The target was a tail fiber assembly protein from Dickeya.

Target sequence: MYQASLLQAARLERDARRQMAHDRIQELTYAQELAIATSQETQALKDWKTYLVQLSRINLTHAPDINWPFLPAS

Starting minibinder sequence: SEEEKDLEELKELGKRLIDKILNDDGEAEKALQEFKEKVRKLLGDPFADVLERIFRGAFKNLKDPRDRGRFVNYAVKPTVEVYEEAIQ

Modelled complex:
């Protein structure tokens, strides 16, 4: 019961973080595909993709002791 | 039932939080604490702590309108849904 609650909360947090990253990646990808991306946007796209990879490697069964990666600056 | 009353109250606190966040009126912090404490009572510390982390660290104090919408859609509403499903 307590263990299941911890895991459920960790999944909610990862899902929230993943969805935020997907939204940002979608926006940045359009800018890059249209060749109007700034250098900051190109770097941000790399950073958000890296963030998604980091999230996918987290072992949620270690909840609540999860080291969430830092959000990209933008 | 008592659970249904709690769900209604949680939804009302969630609506208030959403309103304060999207209108950027400076009372979002208080609304968050009220919503978060109800979440803590109904779902426990782990869920309340998720809300706190996302609000504080994930989105730079929610100054960007897009981040405000994301917090609402990806944190606030899903937390209410967790409780709604739990009481079925």
């Amino acid at each position: 019961m307590y263990q299941a609650s911890l895991l459920q909360a960790a999944r909610l947090e990862r899902d929230a973080r993943r969805q935020m990253a997907h939204d940002r990646i979608q926006e940045l990808t359009y800018a890059q595909e249209l060749a109007i991306a700034t250098s900051q946007e190109t770097q941000a796209l790399k950073d958000w993709k890296t963030y998604l990879v980091q999230l996918s490697r987290i072992n949620l069964t270690h909840a609540p002791d999860i080291n969430w990666p830092f959000l990209p600056a933008s | 039932s008592e659970e249904e009353k709690d769900l209604e109250e949680l939804k009302e606190l969630g609506k208030r939080l959403i309103d304060k966040i999207l209108n950027d009126d400076g009372e979002a912090e208080k609304a968050l604490q009220e919503f978060k404490e109800k979440v803590r009572k109904l779902l426990g510390d782990p869920f309340a702590d998720v809300l706190e982390r996302i609000f504080r660290g994930a989105f730079k104090n929610l100054k960007d309108p897009r981040d405000r919408g994301r917090f609402v859609n990806y944190a606030v509403k899903p937390t209410v849904e967790v409780y709604e499903e739990a009481i079925q």

Every structure and effect reported here came from a computational prediction, and none was measured.

The first mutant was Arg70Trp, in binder helix 4, and the model output was essentially unaltered binding. The arginine had formed salt bridges with target Asp23 and Glu27. Tryptophan instead lay against target Met20, Asp23 and Arg24 and hydrogen-bonded to Asp23, which may have offset the lost charge pairs. The starting design remained the baseline.

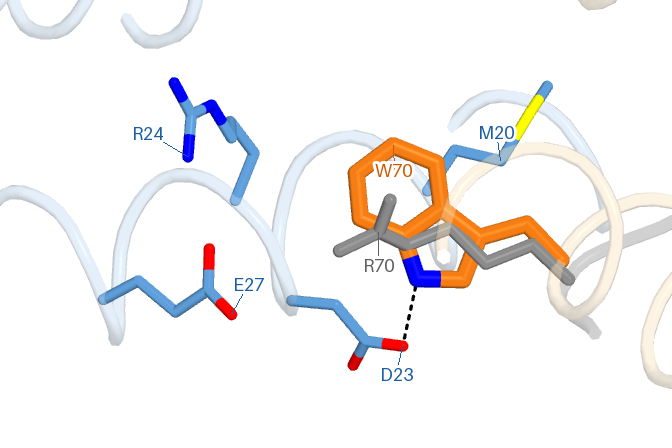
Arg70Trp, with the old side chain in gray, the new one in orange, and target Met20, Asp23, Arg24 and Glu27 in blue. Here and below, any dashes link polar atoms that lie close in one sampled model; only those that persist from model to model count as bonds in the text.

If Arg53Gln was made in binder helix 3, binding was predicted to be far poorer. Arg53 had rested on target Glu13 and formed a salt bridge with it, whereas the shorter, neutral glutamine hardly reached it. That pairing apparently outweighed any repulsion from nearby target Arg17. The mutation was dropped.

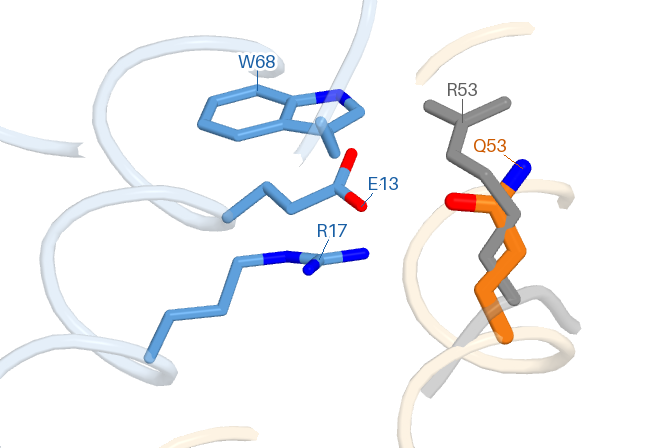
Arg53Gln beside target Glu13, Arg17 and Trp68.

Under Phe47Ile, also in helix 3, the modelled interaction was disfavoured. The phenyl ring had covered target Gln8, Ala9 and Leu12; isoleucine kept the last two and exchanged Gln8 for Ala4. A smaller, branched side chain perhaps fitted this helical surface less well, although contacts elsewhere also changed. Phe47 stayed.

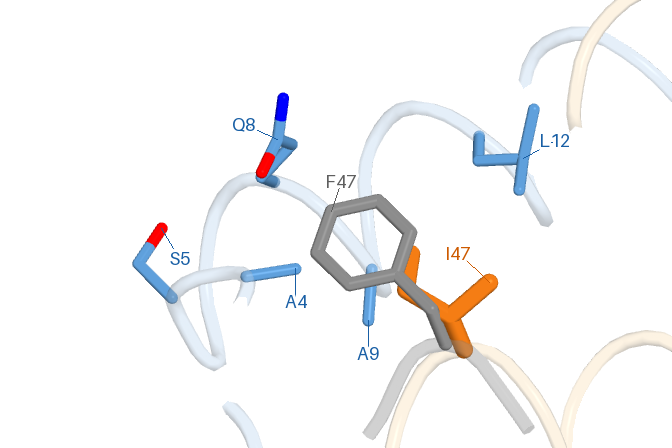
Phe47Ile with target Ala4, Ser5, Gln8, Ala9 and Leu12.

With Phe47Trp installed, the design was predicted to be an inferior binder. Tryptophan kept the phenylalanine's partners and added target Ala4, while binder Leu43, Val50 and Phe59 picked up target Tyr2, Leu12 and Ala16, respectively. These added contacts did not explain the decline, and the baseline was unchanged.

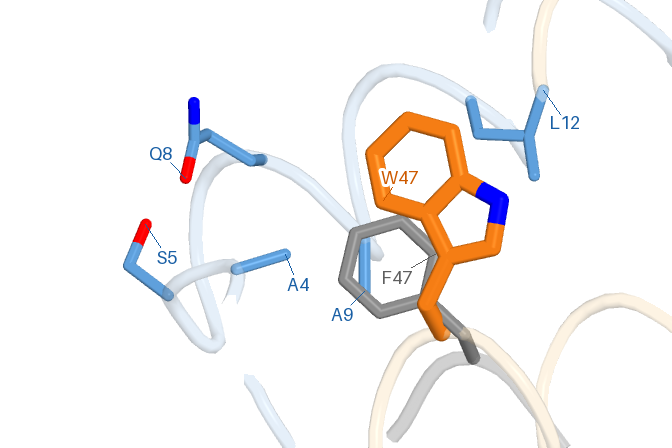
Phe47Trp with target Ala4, Ser5, Gln8, Ala9 and Leu12.

Given Ala58Leu in helix 3, the model expected improved binding. Alanine had only grazed target Leu71. Leucine reached target Ala16, Arg17, Met20 and Leu71, plausibly burying nonpolar surface between a target helix and the loop beside it. This mutant became the baseline.

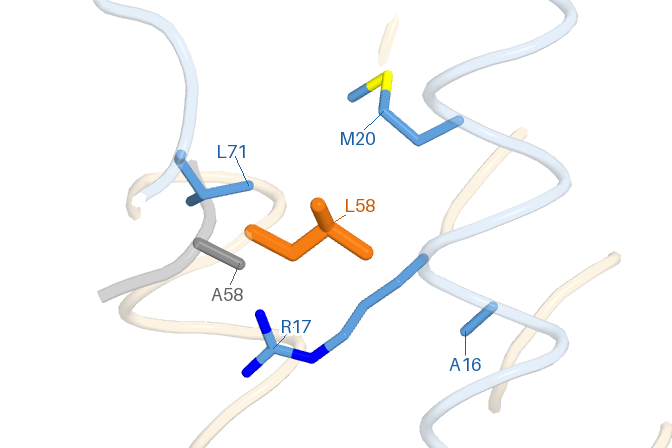
Ala58Leu among target Ala16, Arg17, Met20 and Leu71.

Model output for Phe71Tyr, in binder helix 4, was impaired binding. Neither ring held a consistent contact with the target, so direct interactions gave no reason why the added hydroxyl should be costly. The mutant was set aside.

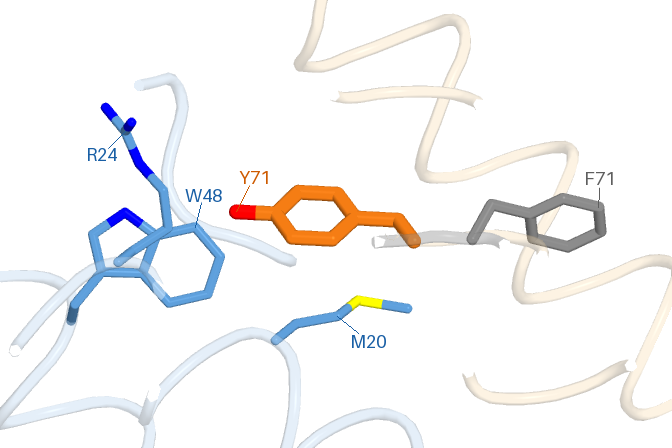
Phe71Tyr, with the old binder laid onto the new pose, near target Met20, Arg24 and Trp48.

If Tyr74Phe was made in helix 4, computed binding was far poorer. Tyrosine had contacted target Ala16, Gln19 and Asp23, hydrogen-bonding to the aspartate. Phenylalanine kept only Ala16 and Gln19, and binder Arg70 also lost its salt bridge to target Glu27. In this background, the hydroxyl seemed to help hold helix 4 against the acidic patch. The baseline kept Tyr74.

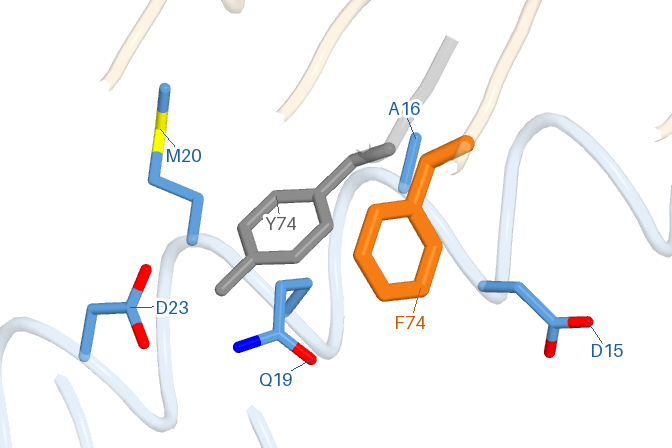
Tyr74Phe with target Asp15, Ala16, Gln19, Met20 and Asp23.

Under Ile54Met + Leu58Val + Lys60Tyr + Arg70Asn, the predicted interaction was strongly disfavoured. In helix 3, Met54 preserved contact with target Glu13 and Ala16, Val58 gave up target Ala16 and Arg17, and Tyr60 settled against target Leu71. In helix 4, Asn70 lost the salt bridges to target Asp23 and Glu27. The shorter side chains at 58 and 70 were plausible causes, but neither was isolated. None of the mutations was kept.

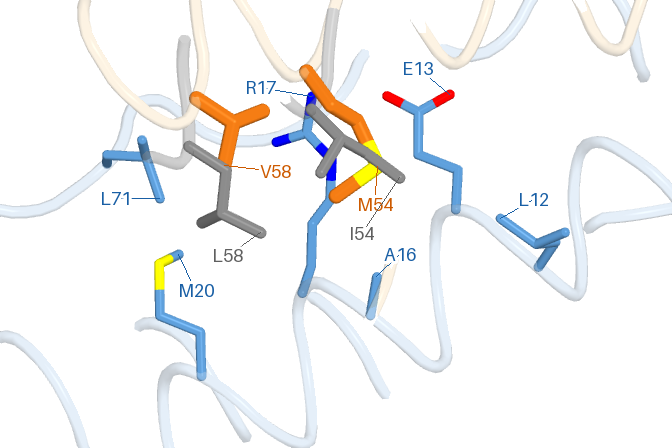
Leu58Val and Ile54Met with target Leu12, Glu13, Ala16, Arg17, Met20 and Leu71.

With Pro78Arg installed in helix 4, the model described a far inferior binder. Proline had just brushed target Leu12. Arginine made fuller contact with it, but the pose shifted, separating binder Leu58 from target Leu71 and binder Arg70 from target Met20 as other contacts formed. A long, charged side chain may have been hard to accommodate beside Leu12. Pro78 was retained.

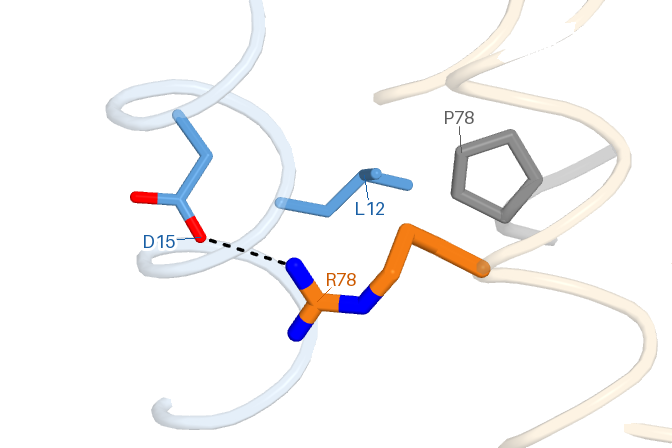
Pro78Arg beside target Leu12 and Asp15.

Given Lys41Phe + Leu42Tyr + Phe47Ile + Val50Glu, the model expected greatly diminished binding. The complex could not be placed reliably, so the new contacts were unknown. Binder positions 41 and 42, in helix 2, had made no stable target contact, while Phe47 and Val50 together had covered target Gln8, Ala9, Leu12 and Glu13. Phe47Ile had already been unfavourable alone, and Glu50 might have repelled target Glu13, but the causes could not be separated. The baseline stood.

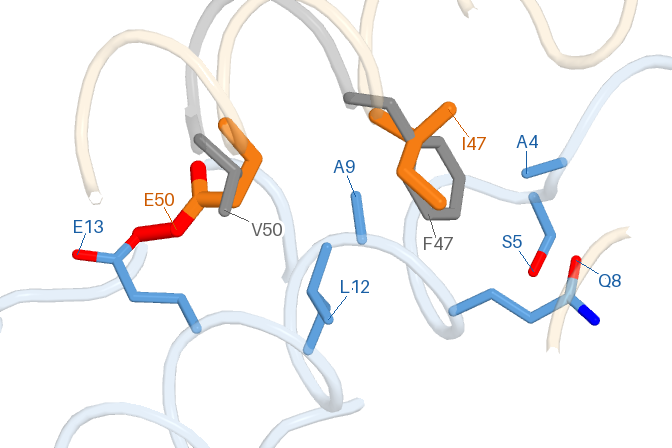
Phe47Ile and Val50Glu with target Ala4, Ser5, Gln8, Ala9, Leu12 and Glu13.

Model output for Phe71Tyr + Asn73Leu + Tyr74Phe + Glu81Lys, all in helix 4, was improved binding. Binder position 71, previously without a steady partner, now lay against target Met20, Asp23 and Arg24 and hydrogen-bonded to Asp23. Position 74 lost its own bond to Asp23 and covered target Ala16, Gln19 and Met20. Positions 73 and 81 stayed clear of the target, while binder Asn61 gained packing and a hydrogen bond to the backbone of target Leu71.

Both aromatic mutations had been unfavourable singly. Together they appeared to pass the Asp23 hydrogen bond from one ring to the other, although no individual mutation could be credited with the gain. All four joined Leu58 in the new baseline.

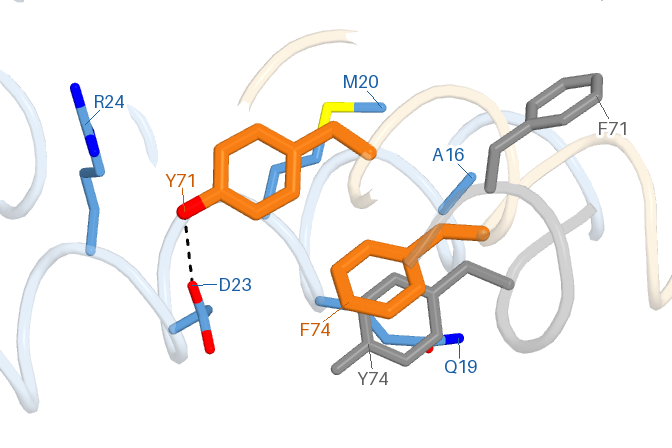
Tyr74Phe and Phe71Tyr with target Ala16, Gln19, Met20, Asp23 and Arg24.

If the reversion Leu58Ala was made, binding was predicted to be better. In this baseline, leucine contacted only target Leu71, which alanine scarcely reached. With the smaller residue, binder Leu62 moved from target Ser74 to Leu71, and binder Asp67 and Arg70 met target Met20, though Asp67 lost a salt bridge to target Arg24. The bulk that had helped earlier may have become an obstacle once helix 4 changed. Ala58 was carried forward.

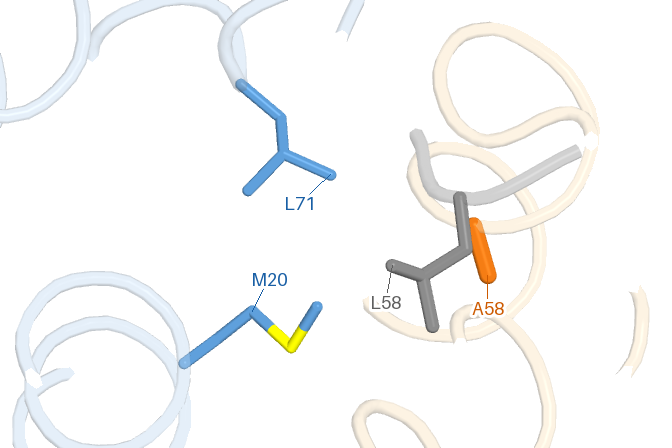
Leu58Ala beside target Met20 and Leu71.

Under Arg53Trp, the computed interaction was strongly disfavoured. Arginine had lain against target Glu13 and Trp68 and formed a salt bridge with the glutamate; tryptophan made only glancing contact with Glu13. As with glutamine, loss of the charge pair was the likely cause, and aromatic bulk did not replace it. Arg53 stayed.

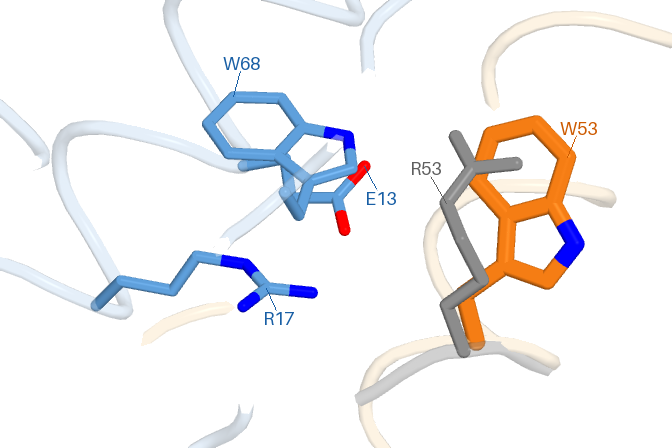
Arg53Trp beside target Glu13, Arg17 and Trp68.

With Phe74Val + Ala75Leu + Pro78Gln + Thr79Tyr installed in helix 4, the design was predicted to be a far inferior binder. Val74 kept target Ala16 and Gln19 but lost Met20, as did binder Asp67 and Arg70. Leu75, Gln78 and Tyr79 all pressed on target Leu12, where of these three positions only the proline had made full contact. Crowding there and uncovering Met20 could both have contributed. The set was discarded.

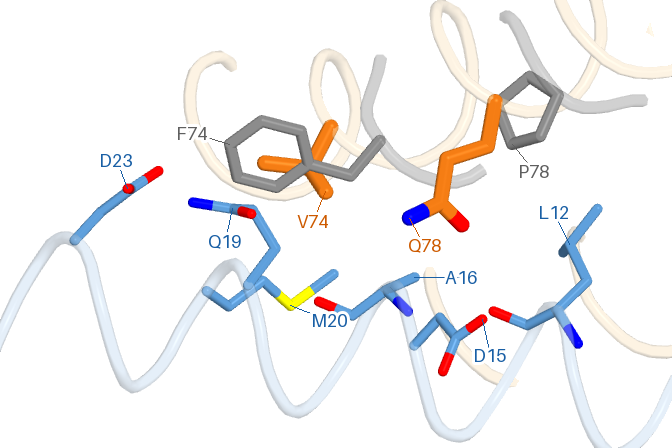
Phe74Val and Pro78Gln with target Leu12, Asp15, Ala16, Gln19, Met20 and Asp23.

Given Phe47Leu, the model expected roughly unaltered binding. Like isoleucine earlier, leucine kept target Ala9 and Leu12 and traded Gln8 for Ala4. This time, binder Leu42 and Leu43 formed backbone hydrogen bonds with target Tyr2 and Ala4, perhaps compensating as binder Pro46 lost target Tyr2 and Ser5. Because the backgrounds differed, leucine could not be ranked directly against isoleucine. The baseline kept Phe47.

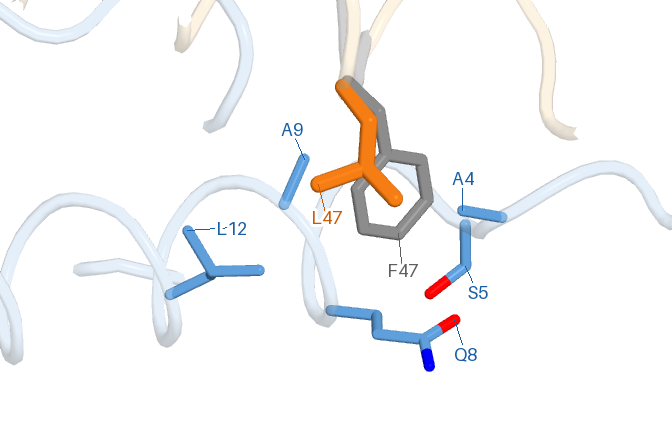
Phe47Leu with target Ala4, Ser5, Gln8, Ala9 and Leu12.

Model output for the reversion Tyr71Phe was essentially unchanged binding. By now, binder Tyr71 sat against target Arg17, Met20 and Leu71 without its earlier hydrogen bond to Asp23, and phenylalanine made the same contacts. The ring therefore seemed sufficient in this background, which cautioned against treating that hydrogen bond as essential. Tyr71 remained in the baseline.

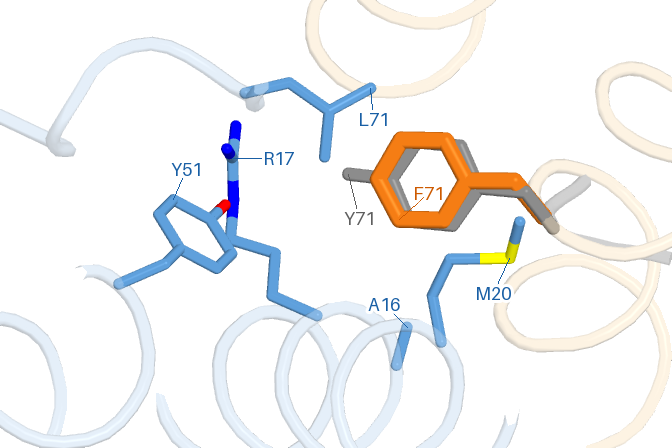
Tyr71Phe among target Ala16, Arg17, Met20, Tyr51 and Leu71.

If Val50Gln was made in helix 3, predicted binding was far poorer. Valine had fitted against target Ala9 and Glu13, whereas glutamine kept only Glu13, and neighbouring binder Arg53 lost target Trp68. A compact nonpolar side chain probably suited this close approach of helices better than a longer polar one. The mutation was rejected.

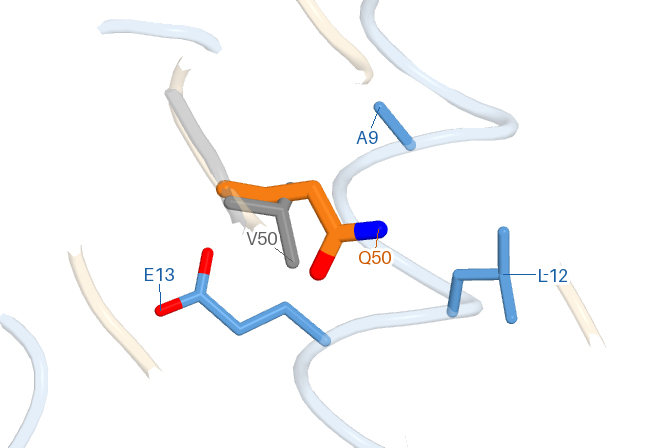
Val50Gln beside target Ala9, Leu12 and Glu13.

The best design overall was the starting sequence with Phe71Tyr + Asn73Leu + Tyr74Phe + Glu81Lys, position 58 having returned to alanine. It was predicted to bind far better than the start, with a confidently modelled interface.

Final sequence: SEEEKDLEELKELGKRLIDKILNDDGEAEKALQEFKEKVRKLLGDPFADVLERIFRGAFKNLKDPRDRGRYVLFAVKPTVKVYEEAIQ

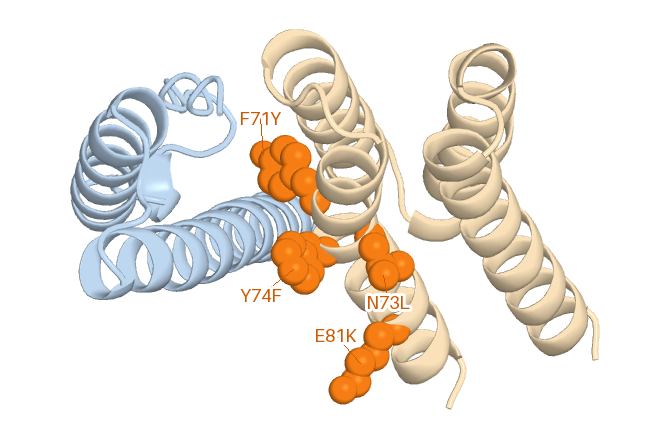
The whole final complex, with the target in pale blue, the binder in pale orange, and side chains that differ from the start as orange spheres.

The predictions favoured a binder that laid helices 3 and 4 along the target's helical face, with nonpolar packing and arginines opposite its acidic residues. On helix 3, this meant phenylalanine at 47 over target Ala9 and Leu12 (leucine was comparable where tested), compact valine at 50, and arginine at 53 paired with target Glu13. On helix 4, Arg70 bridged target Asp23 and Glu27, although tryptophan was tolerated in the starting design. Aromatic rings at binder 71 and 74 covered target Met20, and the value of their hydroxyls, like that of bulk at 58, depended on the surrounding sequence.

The predictions argued against removing the charge at binder 53, placing long polar residues at 50 or 78, and using isoleucine or tryptophan at 47. Shortening binder 70 or 74 and crowding target Leu12 also looked unfavourable, though that evidence came only from combined mutations.